# Substitutions in a minibinder against signal peptidase I

The target was signal peptidase I from Eubacteriales, possibly a single domain of this enzyme, which removes signal peptides from exported proteins. Its site combined hydrophobic and charged residues on strands with neighbouring loops.

Target sequence: MTYEEYFKRHTELIYRNVGVSMLPMLKQGRDLFILKKKTDQRCKKYDVVLYYRKPGQYVLHRIVEVHEKEYVILGDNCEHKEYGIKEEDILAVMDSFVRKGKIISVSNWKYKLYAYLWYGIYPFRKQIFRWKRMAGRVRRVAKKAKK

Starting binder, 85 residues: GLLPDILALVMYGVDQAQRRDLDSYEASMVVGNITLDAFVLALEPDDEDDPYDRFTVLVRIRTVDASGEITTRYKVYQVTEPKLQ

Predicted complex (target, then binder):
Amino acid sequence: MTYEEYFKRHTELIYRNVGVSMLPMLKQGRDLFILKKKTDQRCKKYDVVLYYRKPGQYVLHRIVEVHEKEYVILGDNCEHKEYGIKEEDILAVMDSFVRKGKIISVSNWKYKLYAYLWYGIYPFRKQIFRWKRMAGRVRRVAKKAKK
Amino acid sequence: GLLPDILALVMYGVDQAQRRDLDSYEASMVVGNITLDAFVLALEPDDEDDPYDRFTVLVRIRTVDASGEITTRYKVYQVTEPKLQ
Repeated sequence: MTYEEYFKRHTELIYRNVGVSMLPMLKQGRDLFILKKKTDQRCKKYDVVLYYRKPGQYVLHRIVEVHEKEYVILGDNCEHKEYGIKEEDILAVMDSFVRKGKIISVSNWKYKLYAYLWYGIYPFRKQIFRWKRMAGRVRRVAKKAKK
Repeated sequence: GLLPDILALVMYGVDQAQRRDLDSYEASMVVGNITLDAFVLALEPDDEDDPYDRFTVLVRIRTVDASGEITTRYKVYQVTEPKLQ
């Protein structure tokens, strides 16, 4: 059953986090998401959305820009923004999540502050990703030279 | 009130997840006009030698009123159980 078929009959999905793309907010093996079916209302900046990524993928990431005909999306632990996401690609929007045994609504002011600040340092995080790649290449070269 | 039913459902779900060694398990029950759903998540251990299994349980409480309107509430429980032998 696809998520499109699921949301024809249901308005809510309890989604289990897998992977690392939404760190540090959510940790694998600890957190649950409460997702609500997308309505006709436009999504807002910082909404976390379940969307269809062509071809054949479903992804849970954060909206970081809202434009008239598209959304720009970025995972909290991802380097690159994704452009061109259309209204019809979005299936559900996160309403609440369970983190460290507590349920937190997206309307919570501490959560909103996290979302704002975490994206606010995105230029730094992007540079850190670059440094990590360079360090990994230097480590591999040094390992080869030693052999 | 409703708390004994909630706790019974929580412990049933945890027992099922633990006995079956599942990462997650879902259980439900109906009490009058109220539907209880338990979503059990087995937590990753911090320490390989931990003698306990730990779980987070999200309980969804759906109440149907006389007009047919549904209200939804959530509660979260953390459960710790000794590992099964």

Every structure and binding outcome here was predicted, not measured.

Initially, the binder's F39, L58, Y74 and V76 covered a hydrophobic patch formed by target I14, I34, V98 and I103. Binder L41 lay against target R16, R30, D31 and L32, while binder R60 formed a salt bridge with target E12. Each trial modified the reference, meaning the best design so far. Residues below belong to the binder unless labelled as the target's.

## Trial 1: R60H + Y74D

R60H + Y74D scored far below the starting design. R60 on strand 3 had paired with target E12, and Y74 on strand 4 had hydrogen-bonded to it. The variant could not be placed reliably, but removing a positive charge and adding a negative one near that glutamate was plausibly unfavourable.

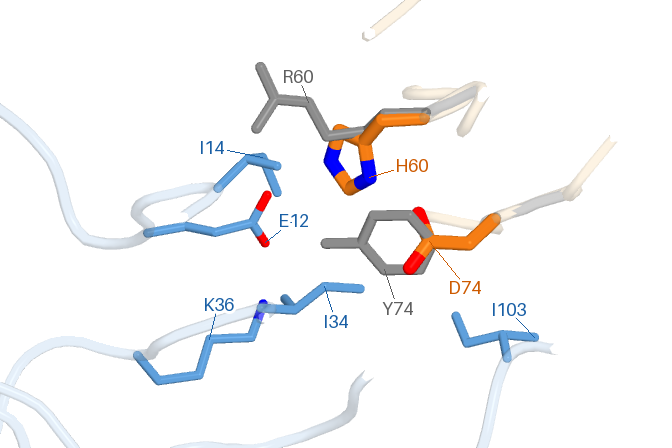
R60H + Y74D overlaid on the earlier pose, with old side chains gray, new ones orange and target E12, I14, I34, K36 and I103 blue. The close-ups each come from a single predicted structure, whose polar contacts are dashed; the text goes by what most predictions agree on, which may be fewer bonds.

## Trial 2: T56L + Y74I

With T56L + Y74I, predicted affinity decreased sharply. T56 on strand 3 had only grazed target V98, whereas Y74 had rested against target I34 and I103. No dependable pose emerged. Isoleucine cannot replace tyrosine's hydrogen bond to target E12, although either substitution could have been responsible.

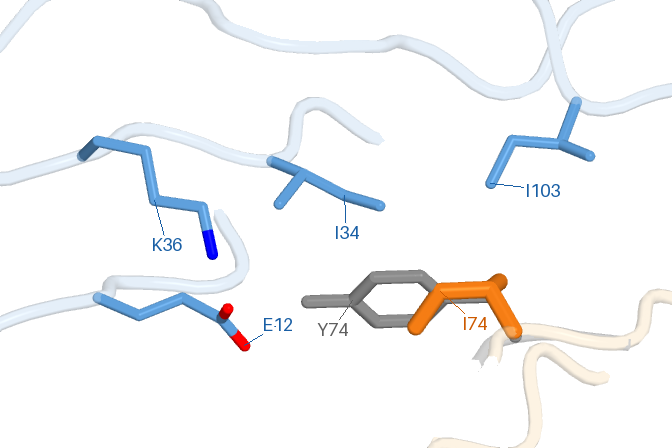
Y74I overlaid on the earlier pose, near target E12, I34, K36 and I103.

## Trial 3: A42R

A42R was predicted to stabilize the complex and was carried forward. On strand 2, alanine had made no consistent contact, and arginine merely brushed target G29. Elsewhere, L58 reached target I103, R60 met target I14, and Q78 hydrogen-bonded to the backbone of target G101, suggesting an indirect benefit through altered seating.

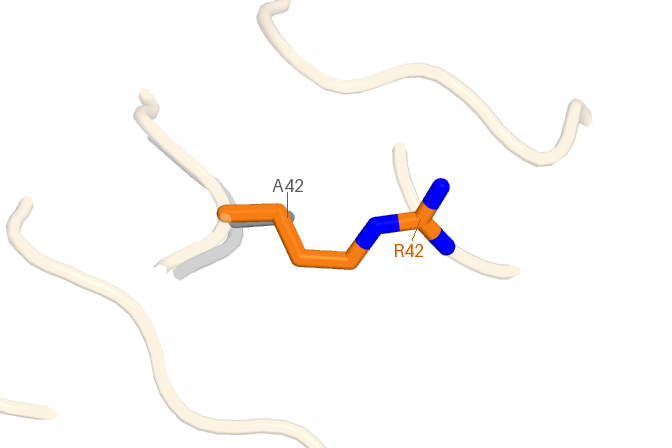
A42R, with no target residue near enough to draw.

## Trial 4: F39L + E44L

F39L + E44L made the design far less likely to bind, by the model. On strand 2, L39 still touched target I14 and also reached target L32. Loop residue L44 lay against target G29 and R30 but lacked E44's backbone hydrogen bond to that glycine. Q78 also lost its bond to target G101. This trial could not apportion the cost between the substitutions.

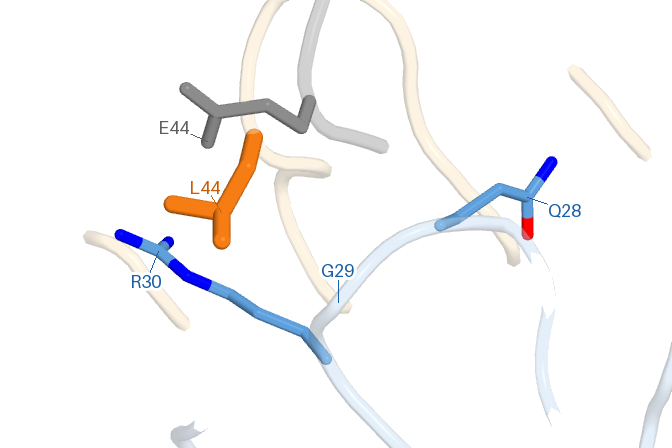
E44L beside target Q28, G29 and R30.

## Trial 5: Q78R

Q78R scored below the reference. This strand 4 position stayed against target K100 and G101 but lost its hydrogen bond to the glycine's backbone. That loss, perhaps compounded by a positive charge near the lysine, could explain the decline.

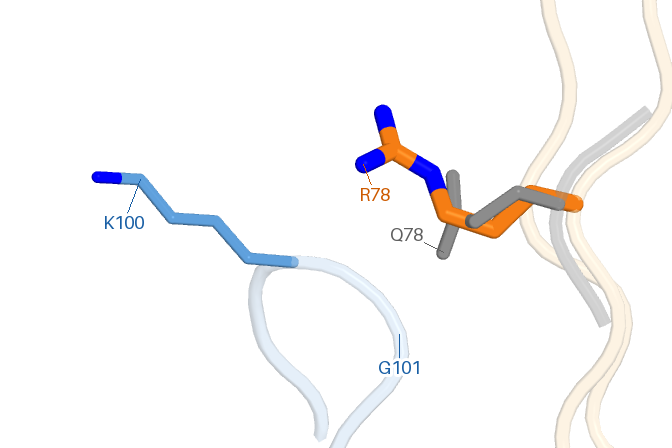
Q78R beside target K100 and G101.

## Trial 6: L41P + E44P

L41P + E44P was predicted to destabilize the complex greatly. L41 on strand 2 and E44 in the following loop had together engaged target R16 and G29 through L32. The new arrangement was uncertain. Proline restricts the backbone and lacks an amide hydrogen, so it may have distorted this segment.

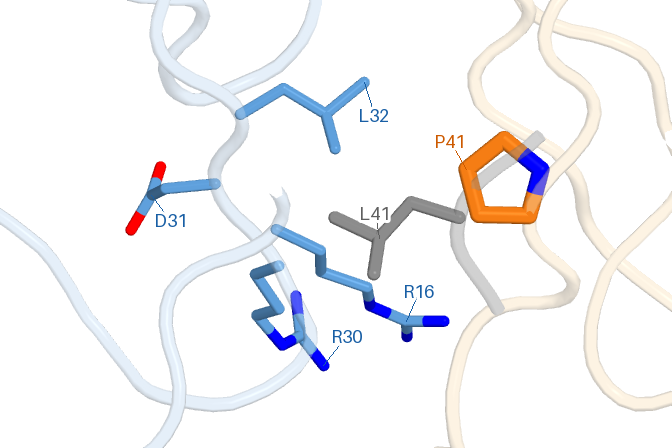
L41P with target R16, R30, D31 and L32.

## Trial 7: A17V + F39Y

After A17V + F39Y, predicted affinity decreased. Position 17 on helix 1 had no lasting target contact in either form, and Y39 met target I14 as phenylalanine had. A hydroxyl might be unwelcome beside that hydrophobic residue, but the contacts did not explain the result.

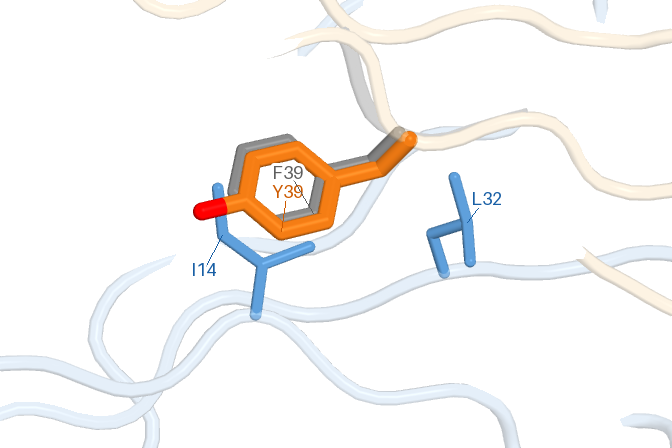
F39Y near target I14 and L32.

## Trial 8: L58F

L58F scored far below the reference. From strand 3, leucine had nestled among target I14, I34, V98 and I103. Phenylalanine yielded no trustworthy placement. Since both are hydrophobic, the larger, rigid ring probably fitted the space poorly.

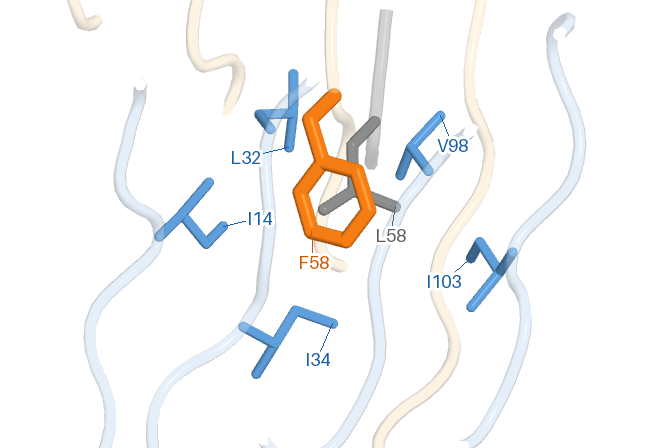
L58F among target I14, L32, I34, V98 and I103.

## Trial 9: S24E + V76E

The S24E + V76E variant was much less likely to bind, by the model. S24 on strand 1 had hydrogen-bonded to target R16, and V76 on strand 4 had covered target V98, G101 and I103. The variant's pose was unresolved, but burying a charge on that nonpolar surface may have been costly.

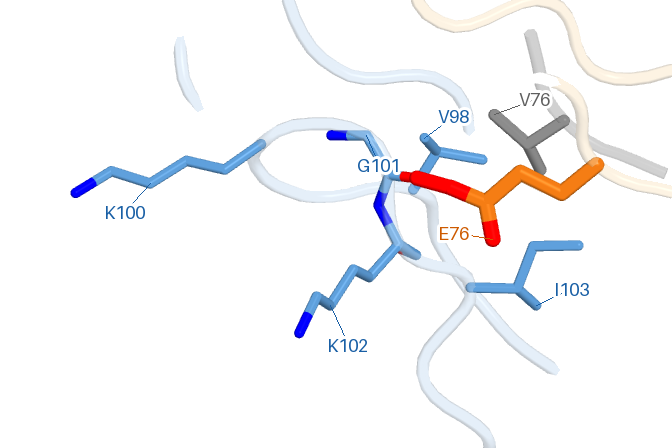
V76E near target V98, K100, G101, K102 and I103.

## Trial 10: E26R + E44Y

E26R + E44Y brought a large decrease in predicted affinity. Position 26 on strand 1 never steadily engaged the target. Y44 only skimmed target R30, giving up E44's packing and backbone bond with target G29. L41, L58 and R60 also shed contacts, suggesting a disturbance beyond the loop.

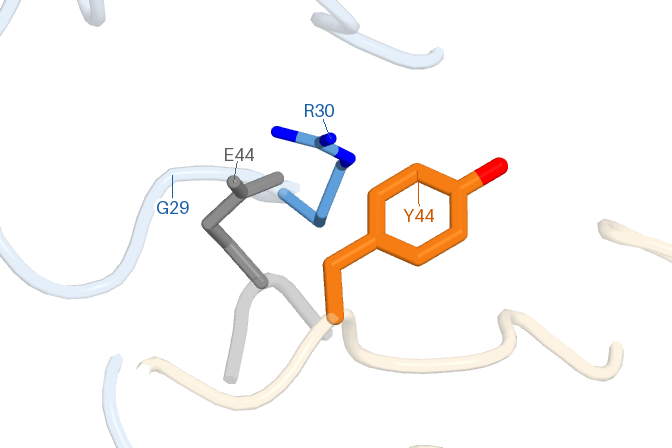
E44Y beside target G29 and R30.

## Trial 11: D23P + S24Y

D23P + S24Y scored above the reference, and both substitutions were kept alongside A42R. Y24 exchanged serine's hydrogen bond to target R16 for packing against target Y15, R16 and L32. In the preceding loop, D23 had lacked a steady partner, while P23 lightly touched target R16. Broader aromatic coverage or a stiffer loop may have helped, but neither substitution was tested alone.

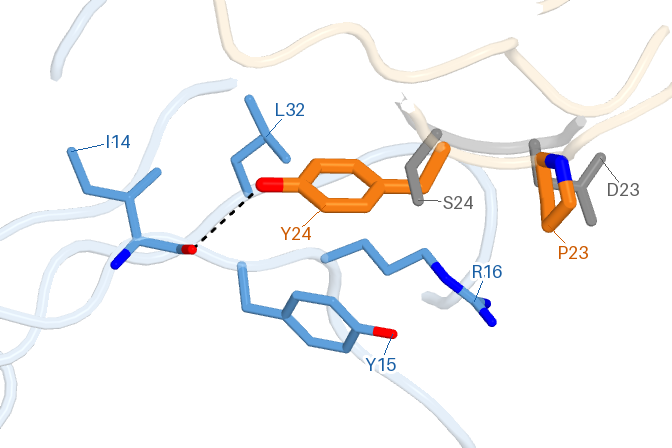
D23P + S24Y with target I14, Y15, R16 and L32.

## Trial 12: E44D + R60G

E44D + R60G was predicted to destabilize the complex severely. Both positions disengaged, removing the backbone bond to target G29 and R60's salt bridge to target E12. Y74 gained packing, L41 swapped partners, and Y24 and L43 lost contacts. Aspartate preserved the charge at 44, so its shorter reach, the missing arginine or glycine's flexibility in a strand may have mattered.

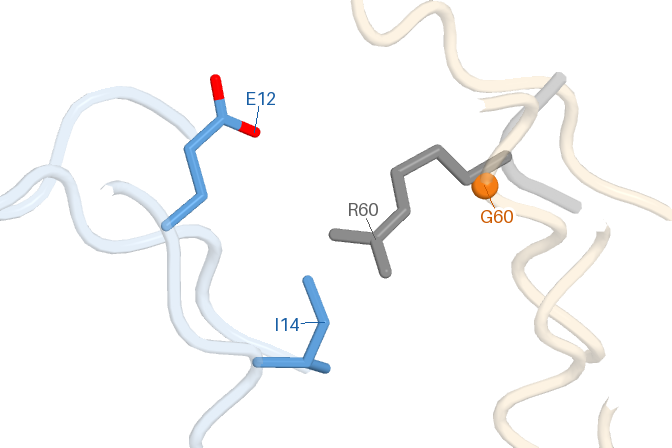
R60G near target E12 and I14.

## Trial 13: L41I + V76S

With L41I + V76S, the design scored far below the reference. I41 retained target D31 and L32 but lost target R16 and R30. S76 hydrogen-bonded to the backbone of target G101 but left target V98. Y24's packing also shrank, and E44's backbone bond disappeared. The new polar contact apparently could not compensate.

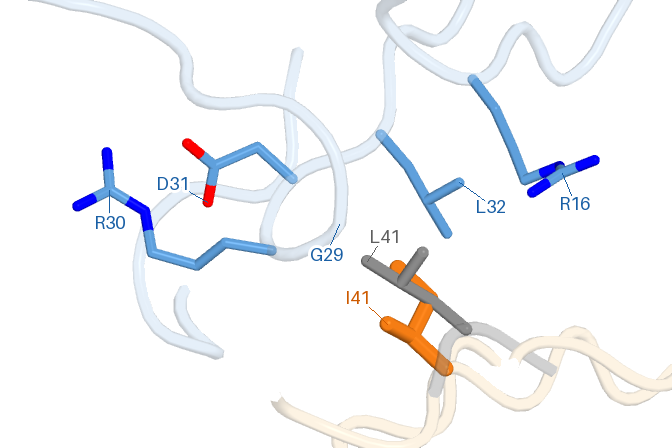
L41I with target R16, G29, R30, D31 and L32.

## Trial 14: Y74K

Y74K left predicted affinity essentially unchanged, and the reference kept tyrosine. Y74 had hydrogen-bonded to target E12 and K36. Lysine preserved the packing against target I34 and I103 and formed a salt bridge with target E12, a gain perhaps offset by repulsion from target K36.

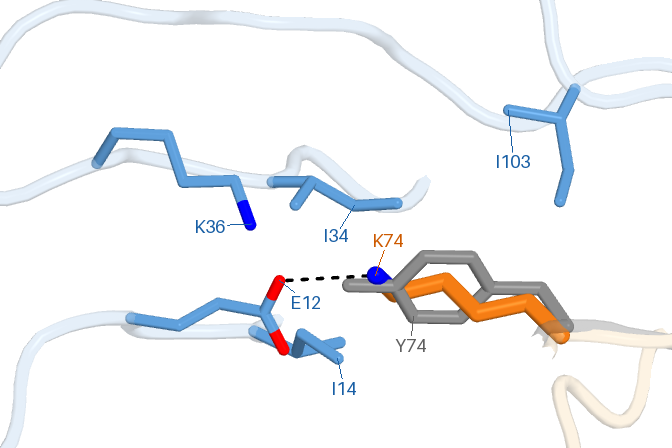
Y74K among target E12, I14, I34, K36 and I103.

## Trial 15: R62E

R62E made binding less likely, by the model. R62 on strand 3 had formed a salt bridge with target E12, whereas glutamate found no steady partner, consistent with like charges repelling. Y24 also lost target Y15, and L41 traded target R16 for target G29.

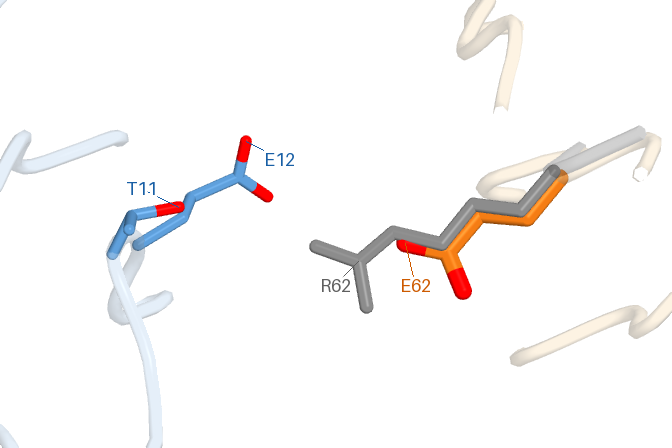
R62E near target T11 and E12.

## Trial 16: F39L

F39L alone decreased predicted affinity greatly. Leucine still touched target I14, so the contacts offered no explanation, though the ring may have covered that residue better. This substitution could therefore have been enough to cause the decline in trial 4.

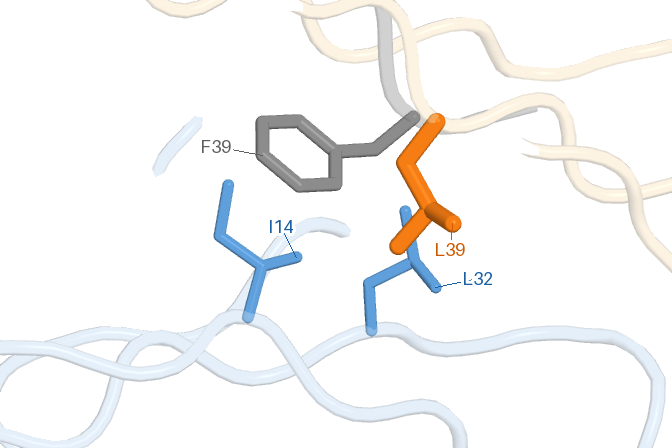
F39L near target I14 and L32.

## What this target wants from a binder

The best design carried D23P + S24Y + A42R and scored far above the start, with a confidently predicted interface.

Final sequence: GLLPDILALVMYGVDQAQRRDLPYYEASMVVGNITLDAFVLRLEPDDEDDPYDRFTVLVRIRTVDASGEITTRYKVYQVTEPKLQ

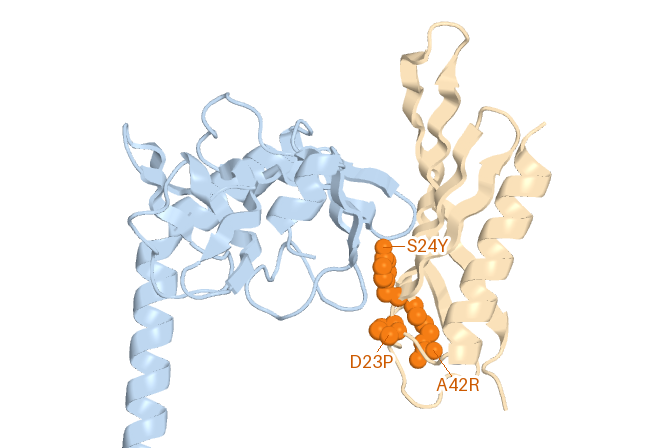
The final complex, with the target pale blue, the binder pale orange and changed side chains as orange spheres.

The predictions favoured a closely fitted hydrophobic centre, with F39, L58 and V76 over target I14, I34, V98 and I103, and L41 against target L32 and the adjoining loop. Near target E12, they favoured arginines at 60 and 62, and a residue at 74 that combines packing with a polar tip, either tyrosine or lysine. At the edges, they preferred P23 with Y24 near target R16, R42 and E44 near target G29, and Q78 bonding to the backbone of target G101.

The predictions argued most directly against leucine at 39, phenylalanine at 58, glutamate at 62 and arginine at 78. Paired substitutions also cautioned, less conclusively, against replacing L41, E44 or R60, putting aspartate or isoleucine at 74, or making position 76 polar.